The target was the PTS system glucose-specific IIA component from Bacillota.

Target sequence: MFKMFKKKESDYNVYSPVDGEAMLLEEVNDQVFSTKMMGEGVGFKLKSGEVCSPCDGKITLIAPTKHAFGIEADNGMEILVHIGLDTVELGGKGFEVLQQPGTRVTKGTAIIRVDLAFMEANNVDLITPMIVTNAIPFALEDNVIGNEVSKGETLIIHKEK

Starting minibinder: MTERQREQRRILIELGREAFAVGRQNPELYDEAFALFDERVAEYAGDPELREFYAQVRRRAADFRELAQ

Backbone model:
């Protein structure tokens, strides 16, 4: 088991955590994300309320305010999915946690459900950054930015060649 | 934006990246990392655009403090 780390080349695939539209991280209207202060990544506009694991891995954290989760991917990436902007201020309202920290998940497993009607009623910005926080290099999949993505299915990130 | 403002912005980004990295790797030093960040950025407090950027960084520092625990 421990000597079988040869998966890094094929395991760098990271999929969309949402149904929605992919956007450049640089275009997210939050300078901490857009200047990559938290790391490189991709932004998403949400079209549905399920936010899922983008990869096979283990949940390392769920925010106490339920607006973010972290995954340790099998490929060694540490991935943060931050649902919406300024959403810590909601204090957990509008979010439902579906998995527990420490749980092993596969890509497409729903982790947090978002009450879209609640978010709309409260004028919440649901732009959702997905960040690789441990500086592992990667490449964006061609033609993904600006296009529709499907949770757990659309390839977003792959191993840098 | 002036060349001076661009340089100051690059410095703030680098300081913020350092503070977040320290806090992520050492949760017990989280508040200290951002206290040092505050001290280092005090020199730029007079520029309205940099002040707004600083406010966003501190808001995210509060956000991510709960994630670091």
């Amino acid at each position: 088991m421990f000597k079988m780390f040869k998966k890094k080349e094929s395991d760098y695939n990271v999929y969309s955590p949402v149904d929605g539209e992919a956007m450049l991280l640089e275009e997210v209207n939050d300078q901490v994300f857009s200047t990559k202060m938290m790391g490189e990544g991709v932004g998403f506009k949400l079209k549905s309320g399920e936010v899922c694991s983008p990869c096979d891995g283990k949940i390392t954290l769920i925010a106490p305010t339920k607006h973010a989760f972290g995954i340790e991917a099998d490929n060694g990436m540490e991935i943060l999915v931050h649902i919406g902007l300024d959403t810590v201020e909601l204090g957990g309202k509008g979010f439902e946690v579906l998995q527990q920290p420490g749980t092993r998940v596969t890509k497409g497993t729903a982790i947090i459900r978002v009450d879209l009607a609640f978010m709309e009623a409260n004028n919440v910005d649901l732009i959702t950054p997905m960040i690789v926080t441990n500086a592992i290099p990667f490449a964006l999949e061609d033609n993904v930015i600006g296009n529709e993505v499907s949770k757990g299915e659309t390839l977003i990130i792959h191993k840098e060649k | 934006m002036t060349e001076r403002q661009r340089e100051q912005r690059r410095i703030l980004i680098e300081l913020g990246r350092e503070a977040f990295a320290v806090g992520r790797q050492n949760p017990e030093l989280y508040d200290e990392a951002f206290a040092l960040f505050d001290e280092r950025v005090a020199e730029y407090a007079g520029d309205p655009e940099l002040r707004e950027f600083y406010a966003q960084v501190r808001r995210r520092a509060a956000d991510f403090r709960e994630l670091a625990q």

All structures and binding effects described here were computed, and none was measured.

## Variant 1: V57L, R59A, L67F

On the binder's third helix, Val57 packed against the target's Val32 and Met37, Arg59 formed a salt bridge with target Asp86, and Leu67 lay on target Leu61, Ala63 and Ala68. The predicted effect of these mutations on binding was strongly unfavorable. No reliable pose emerged. Two larger side chains may have crowded the interface just as a charge pair disappeared, but their effects could not be separated.

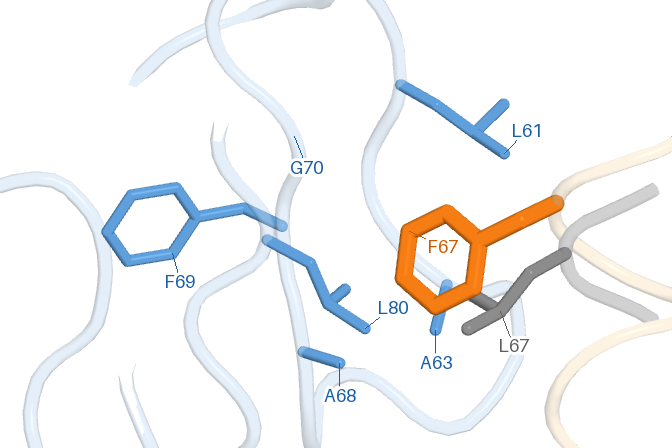
L67F beside target Leu61, Ala63 and Ala68, with the old side chain gray, the new one orange and target residues blue. In every panel, a dashed line is a polar contact in that particular model; some don't hold up in repeat predictions, and the text doesn't count them.

## Variant 2: F20N, F53Q

The binder's Phe20, on helix 1, touched target Val32, Met37 and Met38, while Phe53, on helix 3, touched target Gln31 and Met37. The double mutant was classified as sharply affinity-reducing in the prediction. It could not be docked with confidence, probably because polar amides made poor replacements for two rings covering a greasy patch.

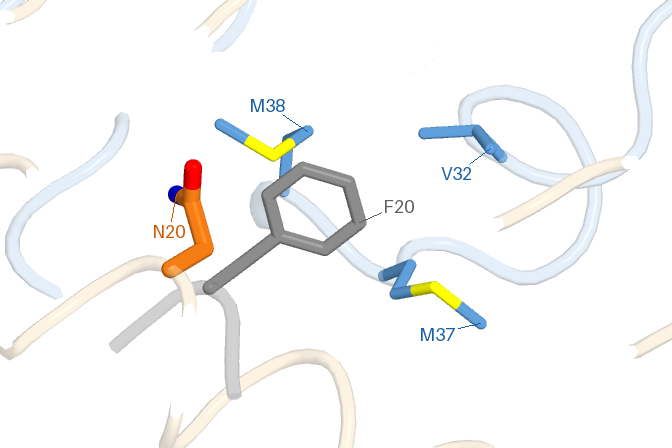
F20N with target Val32, Met37 and Met38.

## Variant 3: R17A, R24I, F64L

Binder Arg17 hydrogen-bonded to the target backbone at Thr35 and Lys36 and rested on Met37. Binder Arg24 met target Thr133, and binder Phe64 sat among target Phe33, Met38, Leu80 and His82. Together, the mutations severely impaired predicted binding. The pose became uncertain, plausibly through losing both backbone hydrogen bonds and hydrophobic bulk.

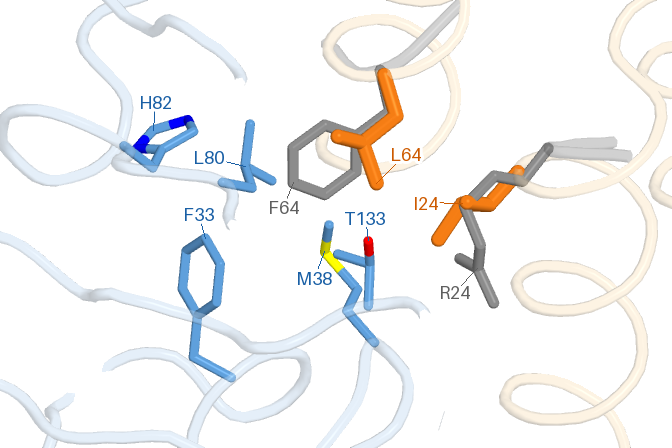
F64L and R24I with target Phe33, Met38, Leu80, His82 and Thr133.

## Variant 4: R59S, D63S

Binder Arg59 paired with target Asp86, while binder Asp63 hydrogen-bonded to target His67 and His82 and touched Val88. This variant was expected to bind far less tightly than the incumbent, still the starting design. Ser59 made no lasting contact and Ser63 only grazed Val88. Serine was apparently too short to reach either set of polar partners.

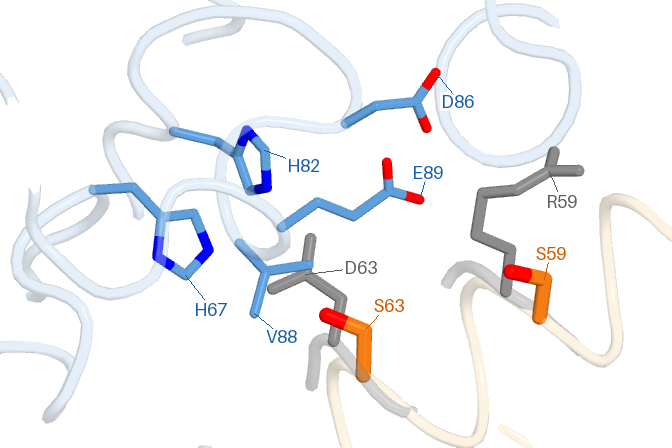
D63S and R59S with target His67, His82, Asp86 and Val88.

## Variant 5: F64L

This mutation alone replaced the binder ring lying against target Phe33, Met38, Leu80 and His82. With it applied, predicted binding weakened. Leu64 retained only Met38, and binder Gln56 lost its hydrogen bond to the backbone of target Gln31. Leucine's short, branched side chain probably could not span the patch.

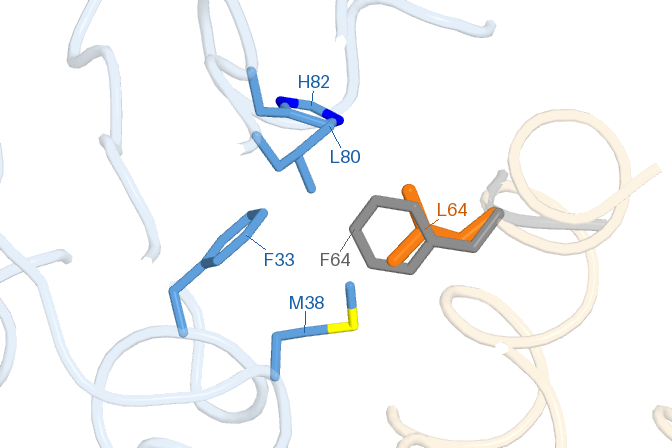
F64L with target Phe33, Met38, Leu80 and His82.

## Variant 6: D63E

Binder Asp63, which bonded to target His67 and His82 and touched Val88, was lengthened by one methylene. D63E was favorable for predicted binding and became the incumbent.

Glu63 kept the same partners. Elsewhere, binder Arg17 lost its bond to target Lys36, and binder Leu67 came off target Ala68. These contacts did not explain the gain, though the longer side chain may have reached the histidines with less strain.

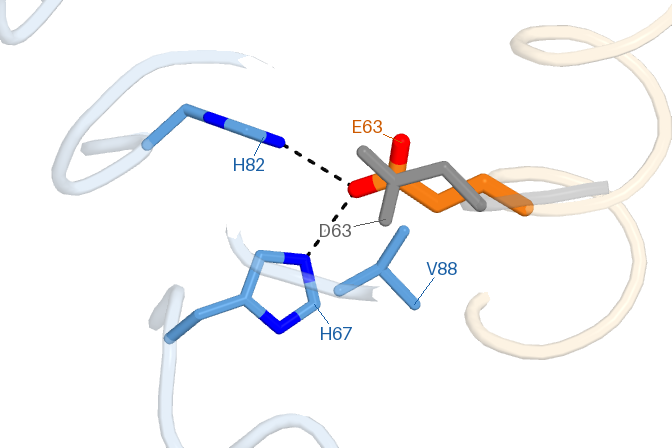
D63E with target His67, His82 and Val88.

## Variant 7: I13R, R17M, F20L

Along binder helix 1, Ile13 touched target Thr35, Arg17 bonded to that residue's backbone and lay on Met37, and Phe20 covered target Val32, Met37 and Met38. The computed effect on binding was highly unfavorable, with no dependable pose. Methionine could not supply arginine's hydrogen bond and leucine offered less surface than phenylalanine, but no single culprit was isolated.

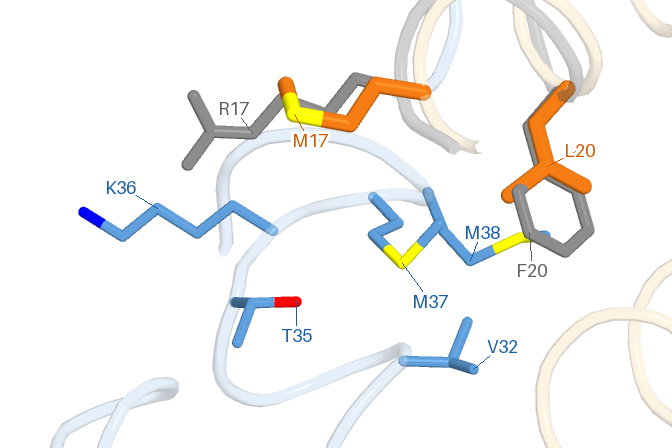
F20L and R17M with target Val32, Thr35, Lys36, Met37 and Met38.

## Variant 8: R24F, R60Y

Binder Arg24 touched target Thr133 and bonded to its backbone. Binder Arg60 formed salt bridges with target Asp30 and Asp86 and packed against Val32. The prediction classed this mutant as affinity-enhancing, and both mutations were carried forward.

Phe24 lay on target Met38 and Thr133. Tyr60 hydrogen-bonded to target Asp30 and packed against it, Val32, Phe33 and Met38. Binder Glu66 picked up target Pro64, although binder Phe20 and Val57 left target Val32 and binder Gln56 stopped packing against target Gln31. Burying hydrophobic surface around Met38 seemingly outweighed the lost salt bridges, but neither mutation was tested alone.

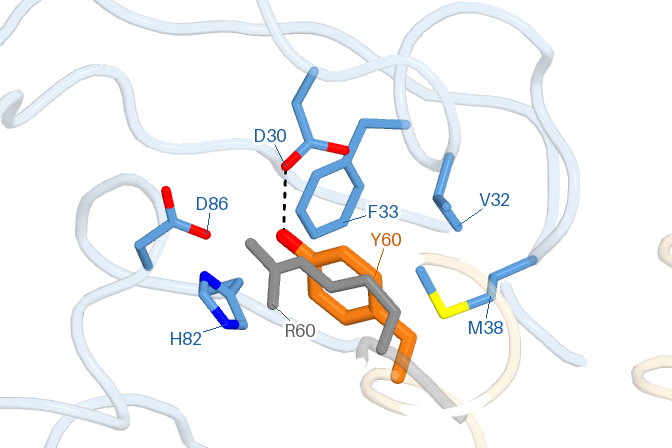
R60Y with target Asp30, Val32, Phe33, Met38 and Asp86.

## Variant 9: R17I, F20M, F24A

Binder Arg17 engaged target Thr35 and Met37, Phe20 covered target Met37 and Met38, and Phe24 covered target Met38 and Thr133. These mutations badly hurt predicted binding. The model found no convincing pose, likely because helix 1 had given up two rings and a hydrogen bond at once.

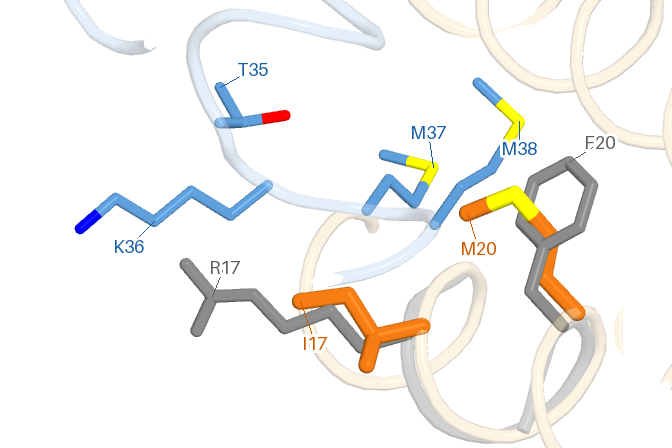
R17I and F20M, overlaid on the incumbent's pose, with target Thr35, Met37 and Met38.

## Variant 10: V57T

Binder Val57 now touched only target Met37. The V57T variant was expected to bind about as well as the incumbent, which stayed in place. Thr57 kept that contact, binder Phe53 gained target Thr35, and binder Glu66 lost target Pro64. Threonine has nearly valine's shape, suggesting that fit mattered more here than a fully nonpolar side chain.

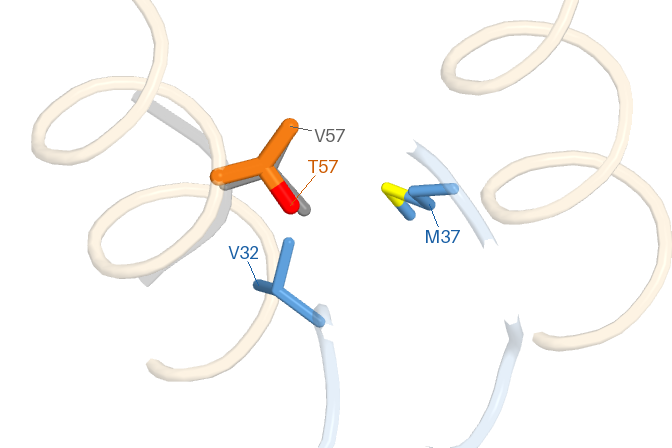
V57T with target Val32 and Met37.

## Variant 11: I13S, E66V

Binder Ile13 rested on target Thr35 and Met37, and binder Glu66 on target Pro64. When both mutations were applied, modelled binding weakened. Val66 still touched Pro64, but Ser13 reached only Thr35. Reduced cover over Met37 was a likely cause, though E66V may have contributed.

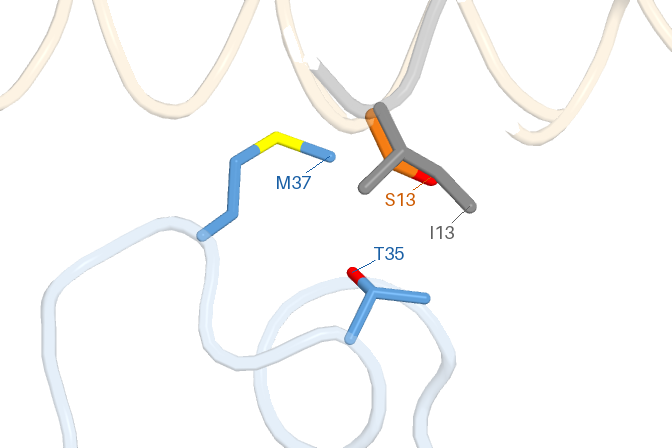
I13S with target Thr35 and Met37.

## Variant 12: I13R

Here only binder Ile13, the neighbor of target Thr35 and Met37, was changed. I13R was predicted to be unfavorable for binding. Like serine, arginine kept Thr35 and lost Met37. With a small and a long polar residue behaving alike, the position appeared to prefer a compact hydrophobe.

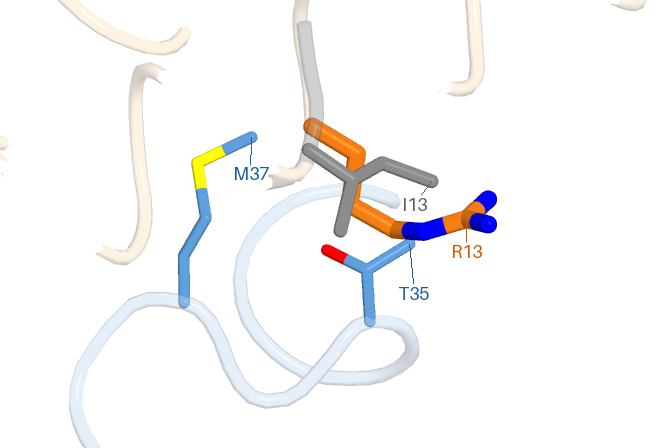
I13R with target Thr35 and Met37.

## Variant 13: R17W, V57F, E63H

Binder Arg17 and Val57 both touched target Met37, with Arg17 also bonding to the Thr35 backbone. Binder Glu63 bonded to target His67 and His82 and packed against His67 and Val88. The predicted effect was very unfavorable, and no trustworthy pose remained. Two bulky rings may have crowded Met37, while histidine removed the negative charge facing the target's histidines.

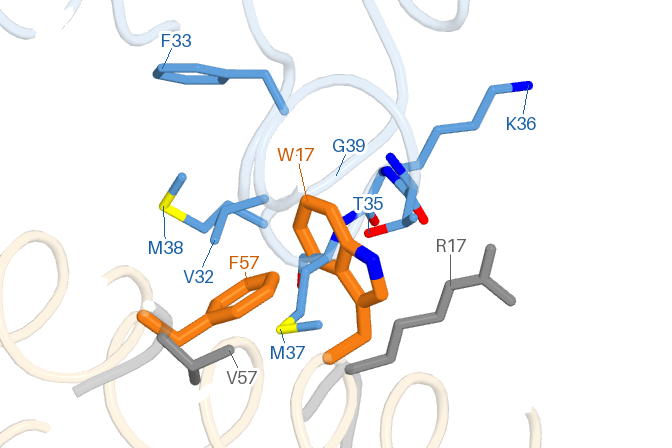
R17W and V57F, overlaid on the incumbent's pose, with target Val32, Thr35, Lys36 and Met37.

## Variant 14: E63Q

Binder Glu63, hydrogen-bonded to target His67 and His82, was swapped for its amide. The mutant was classified as roughly affinity-neutral by prediction and was not kept. Gln63 bonded to His67 and touched target Val88, but lost His82. Reach and hydrogen bonding therefore seemed more important than charge.

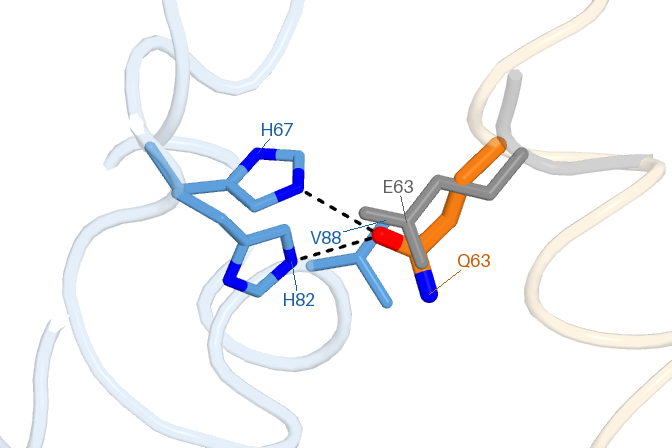
E63Q with target His67, His82 and Val88.

## Variant 15: F20L, V57W

Binder Phe20 lay across target Met37 and Met38, and binder Val57 touched Met37. This pair greatly impaired computed binding and left the pose unresolved. Tryptophan may have been too large for a site that accepted valine and threonine, and leucine may have covered the methionines poorly. Either could have been responsible.

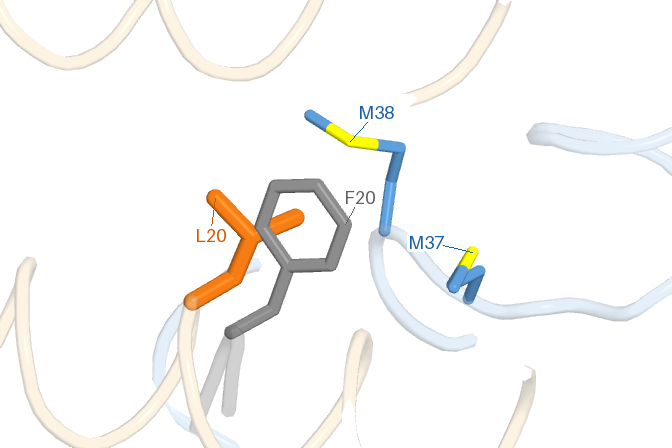
F20L with target Met37 and Met38.

## Variant 16: Q56M, E63S, L67I

Binder Gln56 bonded to target Gln31, Glu63 to target His67 and His82, and Leu67 packed against target Leu61 and Leu80. The variant was expected to bind less tightly than the incumbent.

Met56 lay along target Asp30, Gln31 and Val32, Ile67 traded Leu80 for target Ala63, and binder Arg17 regained its bond to target Lys36. Ser63 only brushed target His67 and Val88. As in variant 4, losing the histidine bonds was a plausible cost, though it was not isolated.

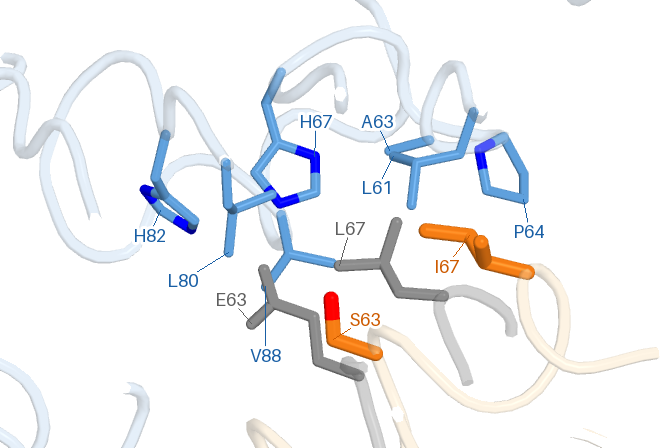
L67I and E63S with target Leu61, Ala63, His67, Leu80, His82 and Val88.

## Variant 17: V57T, F64M, L67M

Binder Val57 touched target Met37, Phe64 touched target Met38, Leu80 and His82, and Leu67 touched target Leu61 and Leu80. With these mutations, predicted binding strengthened, and all three entered the incumbent.

Thr57 stayed on Met37, and Met64 kept Met38 and Leu80. Met67 spread over target Leu61, Ala63, Ala68, Phe69 and Leu80. Binder Tyr60 picked up His82, while binder Glu66 left target Pro64. Because V57T alone had been neutral, the methionines probably supplied the gain, though their shares were unknown. Their flexible, unbranched chains may have followed the target's strands better than leucine did at either position.

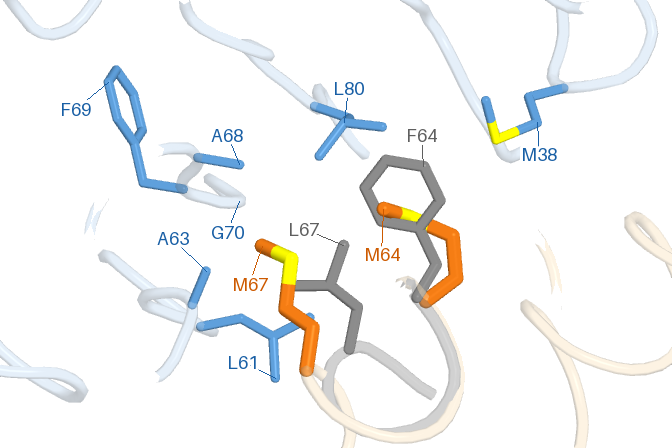
L67M and F64M, with the old binder overlaid on the new pose, beside target Met38, Leu61, Ala68, Phe69 and Leu80.

## Variant 18: A21L

Ala21, on binder helix 1, had no consistent contact with the target. A21L was about neutral for predicted binding and was not kept. Leu21 reached target Asn134, but a leucine against a polar loop residue presumably buried little useful surface.

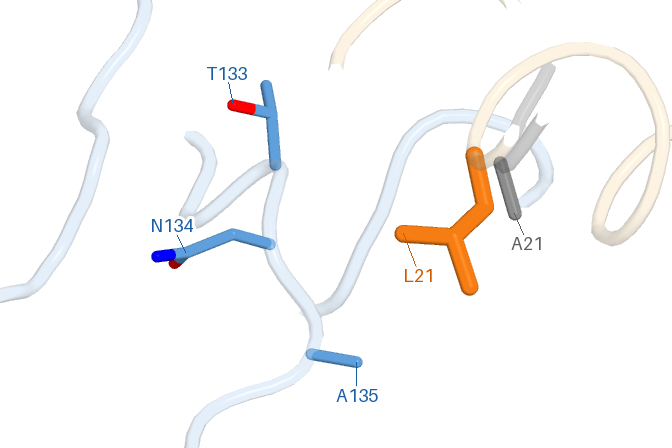
A21L with target Thr133, Asn134 and Ala135.

## Variant 19: A55E

Ala55, on binder helix 3, also lacked a regular target partner. A55E had essentially no computed effect, and the incumbent stood. Glu55 made no lasting contact either, so its charge probably faced solvent.

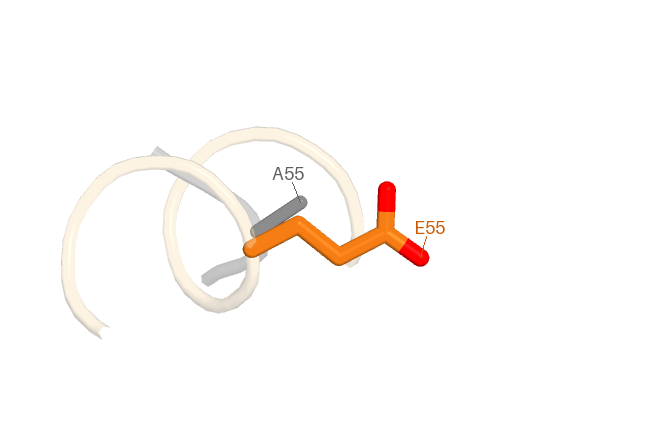
A55E, with no target residue close enough to be drawn.

## What the predictions favored

The best design was variant 17, carrying R24F, V57T, R60Y, D63E, F64M and L67M. It had a confidently modelled interface and was predicted to bind far better than the starting design.

Final sequence: MTERQREQRRILIELGREAFAVGFQNPELYDEAFALFDERVAEYAGDPELREFYAQTRRYAAEMREMAQ

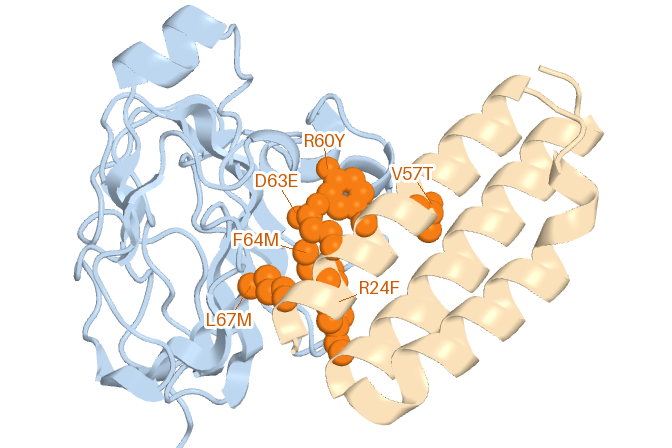
The final complex, with the target pale blue, the binder pale orange and the side chains that differ from the start as orange spheres.

The predictions favored hydrophobic cover over the target's Met37 and Met38, supplied by the binder's Ile13, Phe20, Phe24, Phe53 and Tyr60, with a compact valine or threonine at 57. Flexible methionines at binder positions 64 and 67 suited the strand surface around target Leu61 and Leu80.

The favored polar contacts came from a long glutamate or glutamine at binder 63, facing the target's histidines, and from Tyr60 bonding to target Asp30. Binder Arg9 and Arg17 also held bonds to target Gln31 and the Thr35 backbone. The starting salt bridges proved dispensable, and mutations at 21 and 55 offered little.

The predictions argued against arginine or serine at binder 13, leucine at 64 and serine at 63. They also disfavored replacing Arg17 or Phe20 and enlarging position 57. Only the warnings against Arg13 and Leu64 rested on single mutations, so the others were less certain.